The starting design is a nanobody modelled against a bacterial 3-oxoacyl-(acyl-carrier-protein) reductase.

Target: MRARGWGRIVNISSVAARTAGVVGVHYNAAKAGLEGLTRGYAARLASAGITVNAIAPGPIDTDMAEPLRHTEAFKRIPVGRLGAPTEVAQAVLMVLANAFLTGQTIGVNGGVRLD

Starting nanobody: QVQLQESGGGSVQAGGSLTLSCAASGYTIRPIADGWFRQAPGKENEGVAAIFSDGGMTTYADSVKGRFTISRDNAKDTVYLRMNSLKPEDTAIYYCASVAMDEEEGQFYVYWGQGTQVTVSS

In silico complex, binder last:
């Protein structure tokens, strides 16, 4: 990345970086730390033409989310459904294409967390 | 480990055609989207085209609509960018990127290729 005069770093966080979530405290800590690293590297690498961002998915339609389908938490998703994996991928590709977007955590969570 | 390798770059006269390939190796998890990006001399990186696994939906930058076509051969794990009616403004290093997801763990991964040069003269 640095040798070509630009770069794009995308970290995958989670809504659990800023909520209790359902996976465990180690997951909370790792994802929150990743968002901190995102800010730190974004500031240090900006002059090299490198952007650093995080995408924080919420409830996505995967094997991991199967237990959620019958919970009260599922009923509280504002858009009324799980997200598709490709909806997260759309956000990833968007940040890869935007040279002015850096140091940000972008939630893709159906409104589960409002920032 | 997933590796992406672009090929098919080169020099061509304005109005000509090229097809870029992005071959992937080492996938152990599901690829869900692929994209082509480019950086022209003195310009920022820009998105060119993307293809998504759901229904094969595609998107294009306005500057290439009608001239470029993205496609994917899933059996070969290869993404193509067919570029027709090339203009000098299309001169750039072209990069492929891929987004994959592990359905069991809900994790997403992003991979980049090394880049291939396209030069359109005149």
């Amino acid at each position: 990345m640095r040798a070509r005069g630009w770069g794009r770093i995308v970290n995958i966080s989670s809504v659990a970086a800023r909520t209790a979530g359902v996976v465990g405290v180690h997951y909370n800590a790792a994802k929150a730390g990743l968002e901190g690293l995102t800010r730190g590297y974004a500031a240090r690498l900006a002059s090299a033409g490198i952007t650093v961002n995080a995408i924080a998915p919420g409830p996505i339609d995967t094997d991991m989310a199967e237990p959620l389908r019958h919970t009260e938490a599922f009923k509280r998703i504002p858009v009324g459904r799980l997200g598709a994996p490709t909806e997260v991928a759309q956000a990833v590709l968007m940040v890869l294409a935007n040279a002015f977007l850096t140091g940000q955590t972008i939630g893709v969570n159906g409104g589960v967390r409002l920032d | 480990q997933v590796q992406l390798q672009e090929s098919g770059g080169g020099s061509v006269q304005a109005g000509g055609s090229l097809t870029l390939s992005c071959a992937a190796s080492g996938y152990t998890i599901r690829p869900i989207a692929d994209g082509w990006f480019r950086q022209a001399p003195g310009k920022e990186n820009e998105g060119v085209a993307a293809i998504f696994s759901d229904g094969g939906m595609t998107t294009y930058a306005d500057s290439v609509k009608g001239r470029f076509t993205i496609s994917r051969d899933n059996a070969k794990d290869t993404v193509y960018l067919r570029m027709n009616s090339l203009k000098p403004e299309d001169t750039a290093i072209y990069y492929c990127a891929s987004v994959a997801m592990d359905e069991e763990e809900g994790q997403f991964y992003v991979y980049w290729g090394q880049g291939t040069q396209v030069t359109v003269s005149s």

All structures and outcomes here are computed predictions, untested by experiment. Numbering is sequential along each chain, not by an antibody scheme.

The nanobody lies along the target helix spanning Pro85 to Ala97, covering it with Ile32 (CDR1), Phe37 (framework), Phe52 (CDR2) and Val99 (CDR3), while its Asp54 hydrogen-bonds to target Thr86. In CDR3, Phe108 nestles among target Ile12, Pro57, Pro85 and Val88. Framework residues Gln39, Asn45, Tyr95 and Trp112 surround target Trp6. This design is the first parent, the best so far, on which each trial is built and against which it is judged.

## Trial 1: position 104

Glu104 to Lys, in CDR3, is predicted to be tolerated, without gain. Glutamate only grazes target Met64, and lysine grazes Asp63 and Met64. Such a peripheral position seems indifferent to charge reversal, and the parent stays.

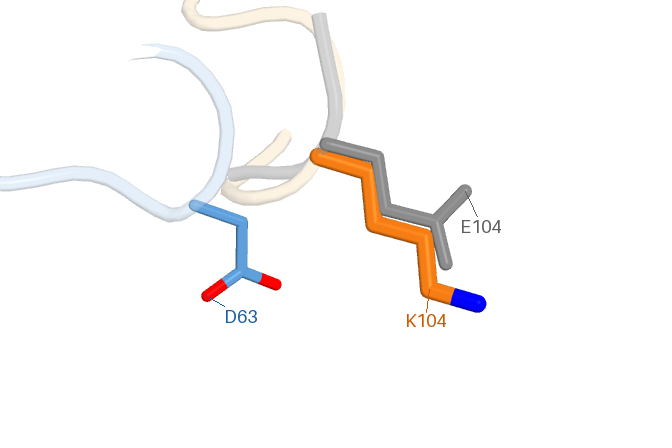
Glu104 to Lys near target Asp63, with the old side chain gray, the new one orange and the target blue. Only one of the repeated predictions is pictured each time, with dashes for its possible hydrogen bonds; some don't hold up in repeat predictions, and the text doesn't count them.

## Trial 2: position 52

Phe52 to Trp scores level with the parent and is not kept. The larger ring still covers target Ala89, Gln90 and Leu93 but leaves Thr86. The helix face apparently accepts another aromatic without rewarding its bulk.

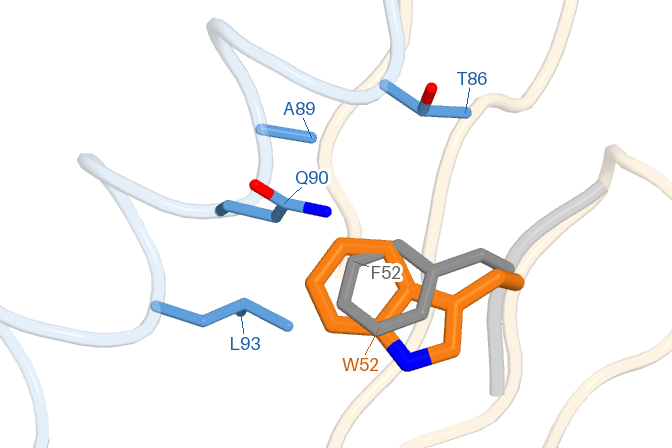
Phe52 to Trp with target Thr86, Ala89, Gln90 and Leu93.

## Trial 3: positions 53 and 57

Ser53 to Gly and Met57 to Ile, both in CDR2, leave predicted binding about unchanged. Glycine skims target Thr86 as serine does, while isoleucine gives up methionine's faint contact with target Gln90. Both positions appear marginal, and neither substitution is kept.

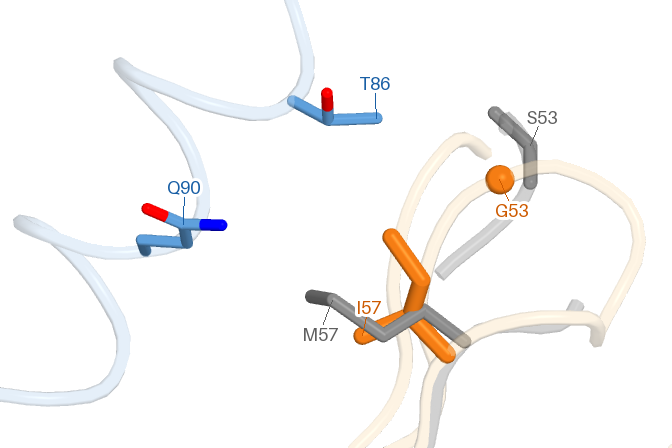
Ser53 to Gly and Met57 to Ile with target Thr86 and Gln90.

## Trial 4: positions 30, 52 and 107

With Arg30 to Leu, Phe52 to Arg and Gln107 to Glu, the design underperforms in silico and is dropped. Leu30 loses a slight contact with target Pro85, and Glu107 gains polar bonds to target Tyr27 and Lys31. Arg52 retains target Thr86 but abandons Ala89, Gln90 and Leu93. Uncovering this largely nonpolar patch is a plausible cost, though no substitution is isolated.

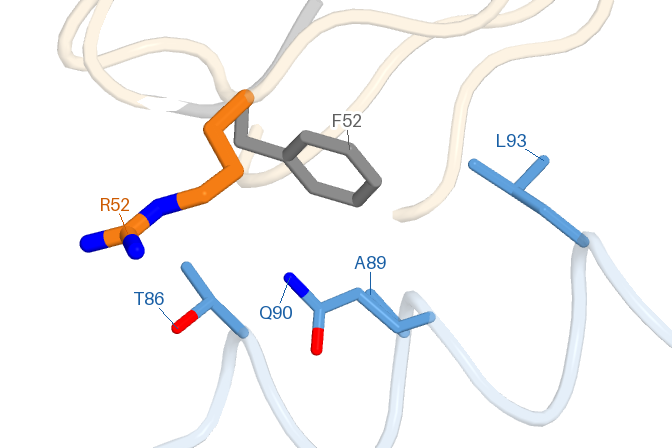
Phe52 to Arg with target Thr86, Ala89, Gln90 and Leu93.

## Trial 5: positions 33, 103 and 105

Ala33 to Gly, Glu103 to Asp and Glu105 to Thr are together predicted to be neutral. Binder positions 33 and 105 remain in glancing contact with the target, and Asp103 still holds a negative charge near target Asp63. Little changes, and the parent stands.

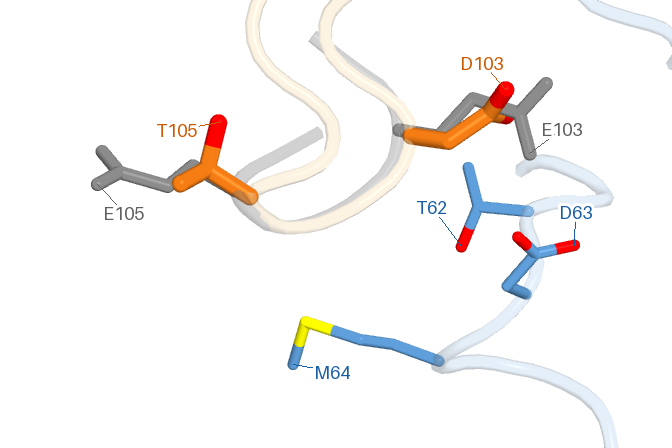
Glu103 to Asp and Glu105 to Thr with target Thr62, Asp63 and Met64.

## Trial 6: positions 54, 106 and 108

Combining Asp54 to Glu, Gly106 to Val and Phe108 to Leu is predicted to impair binding. Glu54 preserves the hydrogen bond to target Thr86, and Val106 reaches target Ile60. Leu108 keeps target Ile12 and Val88 but loses Pro57 and Pro85. The smaller side chain may underfill this pocket, though the other substitutions could contribute. The set is discarded.

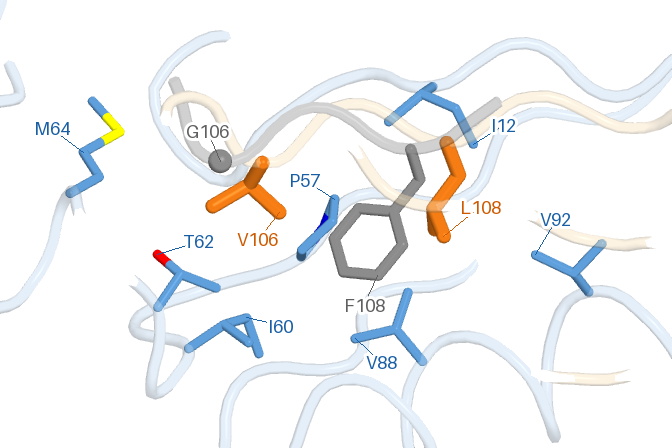
Phe108 to Leu and Gly106 to Val with target Ile12, Pro57, Ile60, Thr62, Met64, Val88 and Val92.

## Trial 7: position 53

Ser53 to Thr makes no clear difference in silico and is not retained. Threonine loses serine's light contact with target Thr86, and the neighbouring binder Asp54 loses its hydrogen bond there, suggesting that this bond alone is dispensable.

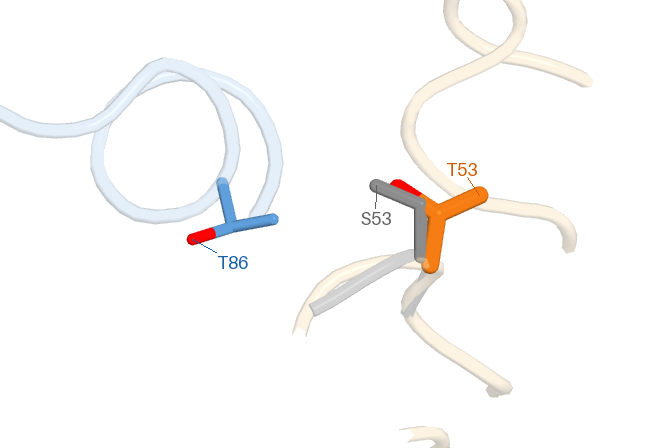
Ser53 to Thr near target Thr86.

## Trial 8: position 103

Glu103 to Gln scores about the same as the parent, which stays. The neutral amide removes the like charge beside target Asp63, hydrogen-bonds to that residue's backbone and rests against target Thr62. These favourable-looking contacts do not explain the flat result.

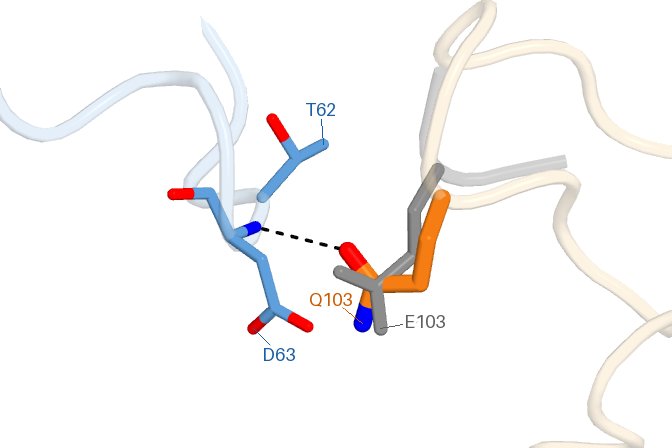
Glu103 to Gln with target Thr62 and Asp63.

## Trial 9: positions 32, 33 and 108

Ile32 to Phe, Ala33 to Met and Phe108 to Tyr are predicted to be severely damaging as a group, and are rejected. The nanobody can no longer be placed reliably, so new contacts cannot be read. All three enlarge residues facing the target helix, making crowding a possible cause.

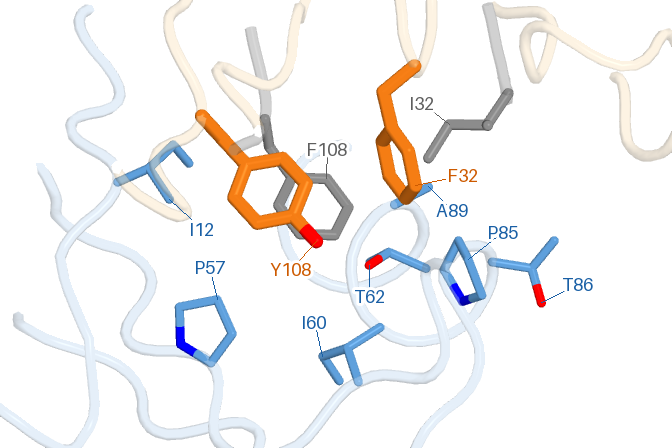
Phe108 to Tyr and Ile32 to Phe with target Ile12, Pro57, Ile60, Thr62, Pro85, Thr86 and Ala89.

## Trial 10: positions 32, 54 and 108

A design carrying Ile32 to Tyr, Asp54 to Tyr and Phe108 to Gly is expected to be a far weaker binder. Its placement is again uncertain. Glycine removes the ring that fills the pocket, while the tyrosines add bulk where the parent meets target Pro85, Thr86 and Ala89. Either could be responsible, and the parent stays.

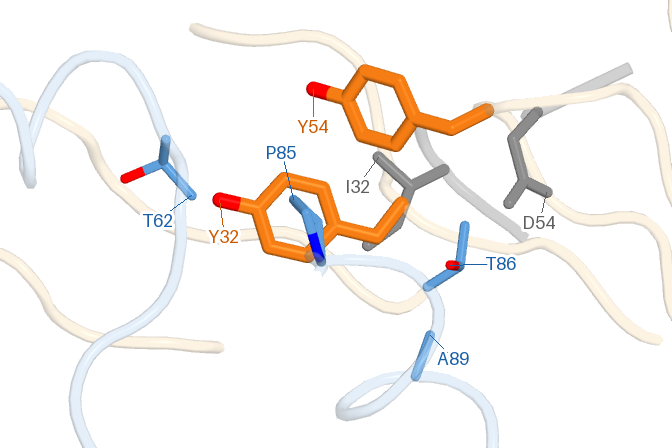
Ile32 to Tyr and Asp54 to Tyr with target Thr62, Pro85, Thr86 and Ala89.

## Trial 11: position 107

Gln107 to Glu, in CDR3, is predicted to improve binding. Glutamine only brushes target Lys31, whereas the similarly sized but charged glutamate forms a salt bridge with it and a hydrogen bond to target Tyr27. This design becomes the parent. The same bonds appear in trial 4, so that loss probably comes from the accompanying substitutions.

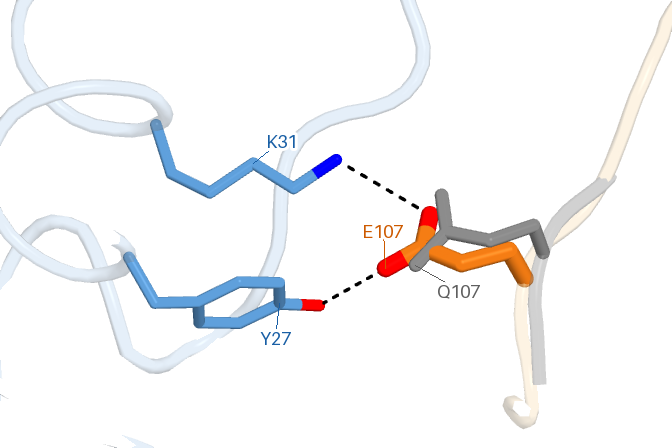
Gln107 to Glu with target Tyr27 and Lys31.

## Trial 12: positions 33 and 52

Ala33 to Asn with Phe52 to Gly scores far below the parent and is dropped. Asn33 hydrogen-bonds to target Thr86 and meets Ala89, but Gly52 has no lasting contact with the helix, and binder Asp54 lets go of target Thr86. A new polar bond seems poor compensation for losing the aromatic ring.

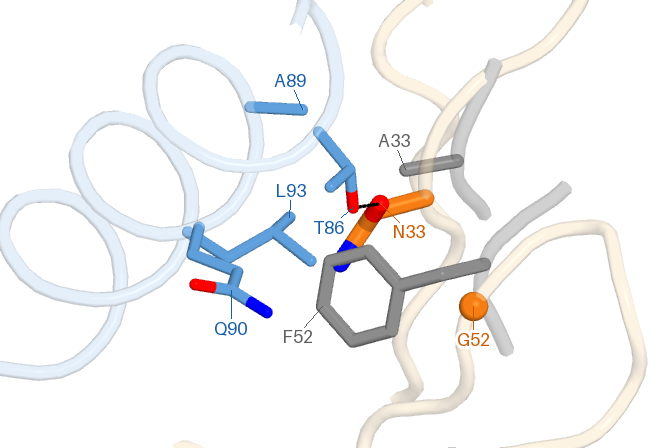
Ala33 to Asn and Phe52 to Gly with target Thr86, Ala89, Gln90 and Leu93.

## Trial 13: positions 52 and 101

Phe52 to Tyr plus Met101 to Val outperforms the parent in silico and replaces it. Tyr52 keeps a ring against target Thr86, Gln90 and Leu93, though not Ala89. Val101 holds target Pro85 and releases Thr62, which binder Glu103 now meets, while binder Val110 reaches target Ile12. CDR3 may settle better around the shorter side chain, but neither substitution can be credited alone.

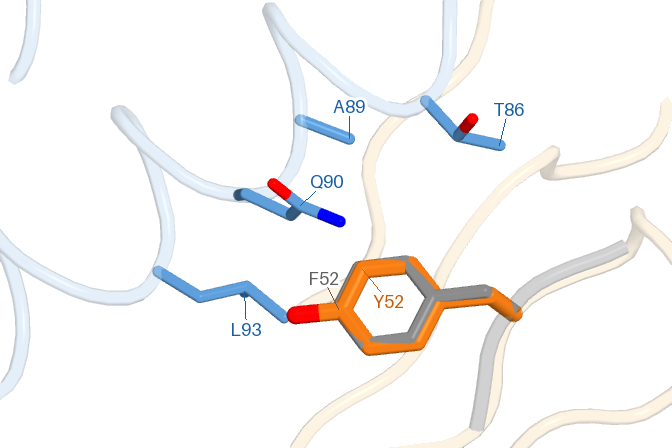
Phe52 to Tyr with target Thr86, Ala89, Gln90 and Leu93.

## Trial 14: position 104

Glu104 to Leu is predicted to be tolerated but no better, and is not kept. Leucine leans on target Asp63, which glutamate only skirts, while binder Val110 loses target Ile12. A nonpolar side chain probably has little to gain against an acidic residue.

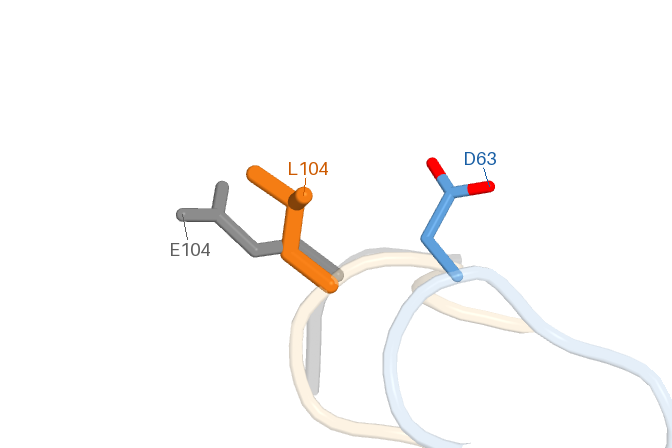
Glu104 to Leu beside target Asp63.

## Trial 15: positions 32, 103 and 104

Ile32 to Leu, Glu103 to Asp and Glu104 to Lys together give what is expected to be a stronger binder, the new parent. Leu32 covers target Pro85, Thr86 and Ala89, as isoleucine does in the outgoing parent. Asp103 sheds several of glutamate's contacts but keeps a backbone hydrogen bond with target Asp63, now without the close like charge. Lys104 remains peripheral. Reduced repulsion may help, although Asp103 and Lys104 bring no gain in their separate earlier trials, and the cause is unresolved.

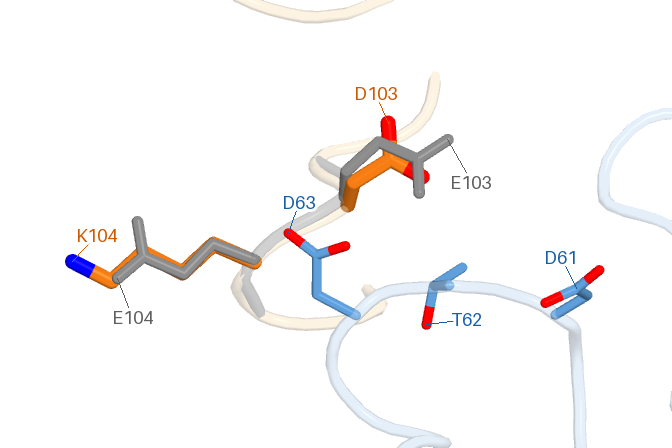
Glu103 to Asp and Glu104 to Lys with target Asp61, Thr62 and Asp63.

## Trial 16: positions 52 and 99

Tyr52 to Asn with Val99 to Tyr scores far below the parent, which is retained. The model finds no dependable binding arrangement. Asparagine removes the ring over target Gln90 and Leu93, and tyrosine may be too large for valine's place against target Ala89, Val92 and Leu93.

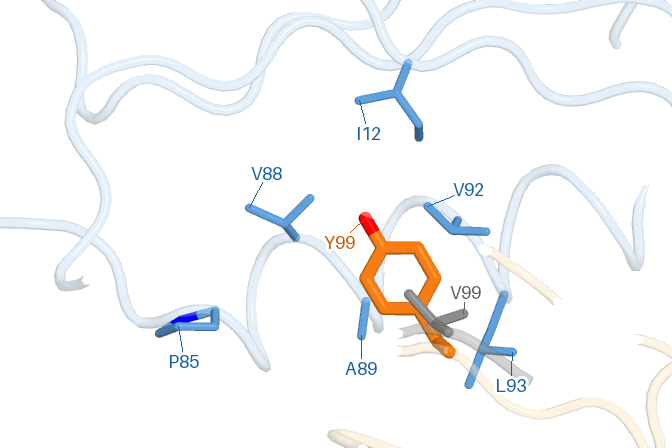
Val99 to Tyr with target Ile12, Pro85, Val88, Ala89, Val92 and Leu93.

## The final design

The best design comes from trial 15 and carries Leu32, Tyr52, Val101, Asp103, Lys104 and Glu107. It scores far above the start, with a confidently predicted interface.

Final nanobody: QVQLQESGGGSVQAGGSLTLSCAASGYTIRPLADGWFRQAPGKENEGVAAIYSDGGMTTYADSVKGRFTISRDNAKDTVYLRMNSLKPEDTAIYYCASVAVDDKEGEFYVYWGQGTQVTVSS

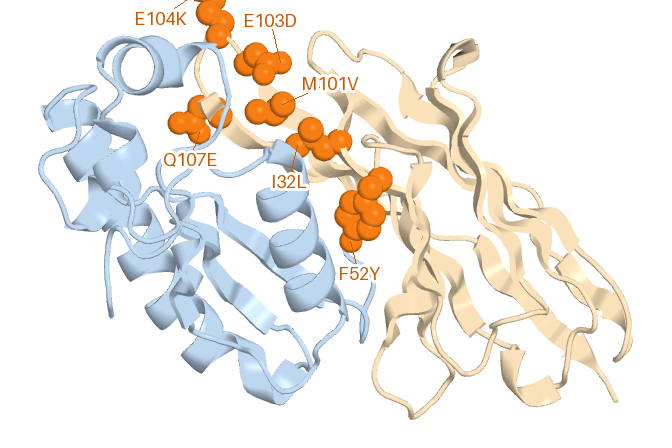
The final complex, with the target pale blue, the binder pale orange and side chains that differ from the start as orange spheres.

## What the target asks of a binder

The predictions favor nonpolar coverage of the target's Pro85 to Ala97 helix: a mid-sized aliphatic residue at binder position 32, an aromatic at 52 and a compact valine at 99. Binder Phe108 suits the pocket formed by target Ile12, Pro57, Pro85 and Val88. Framework contacts around target Trp6 and Leu96 are present at both start and finish, but are never tested by substitution.

The clearest single gain is glutamate at binder position 107, paired with target Lys31 and Tyr27. Binder positions 53, 57, 104 and 105 look permissive.

The predictions argue against losing the ring at binder position 52, replacing Phe108, or placing aromatics at 32 or 99. Each of these warnings rests on combined substitutions, so the individual penalties remain uncertain.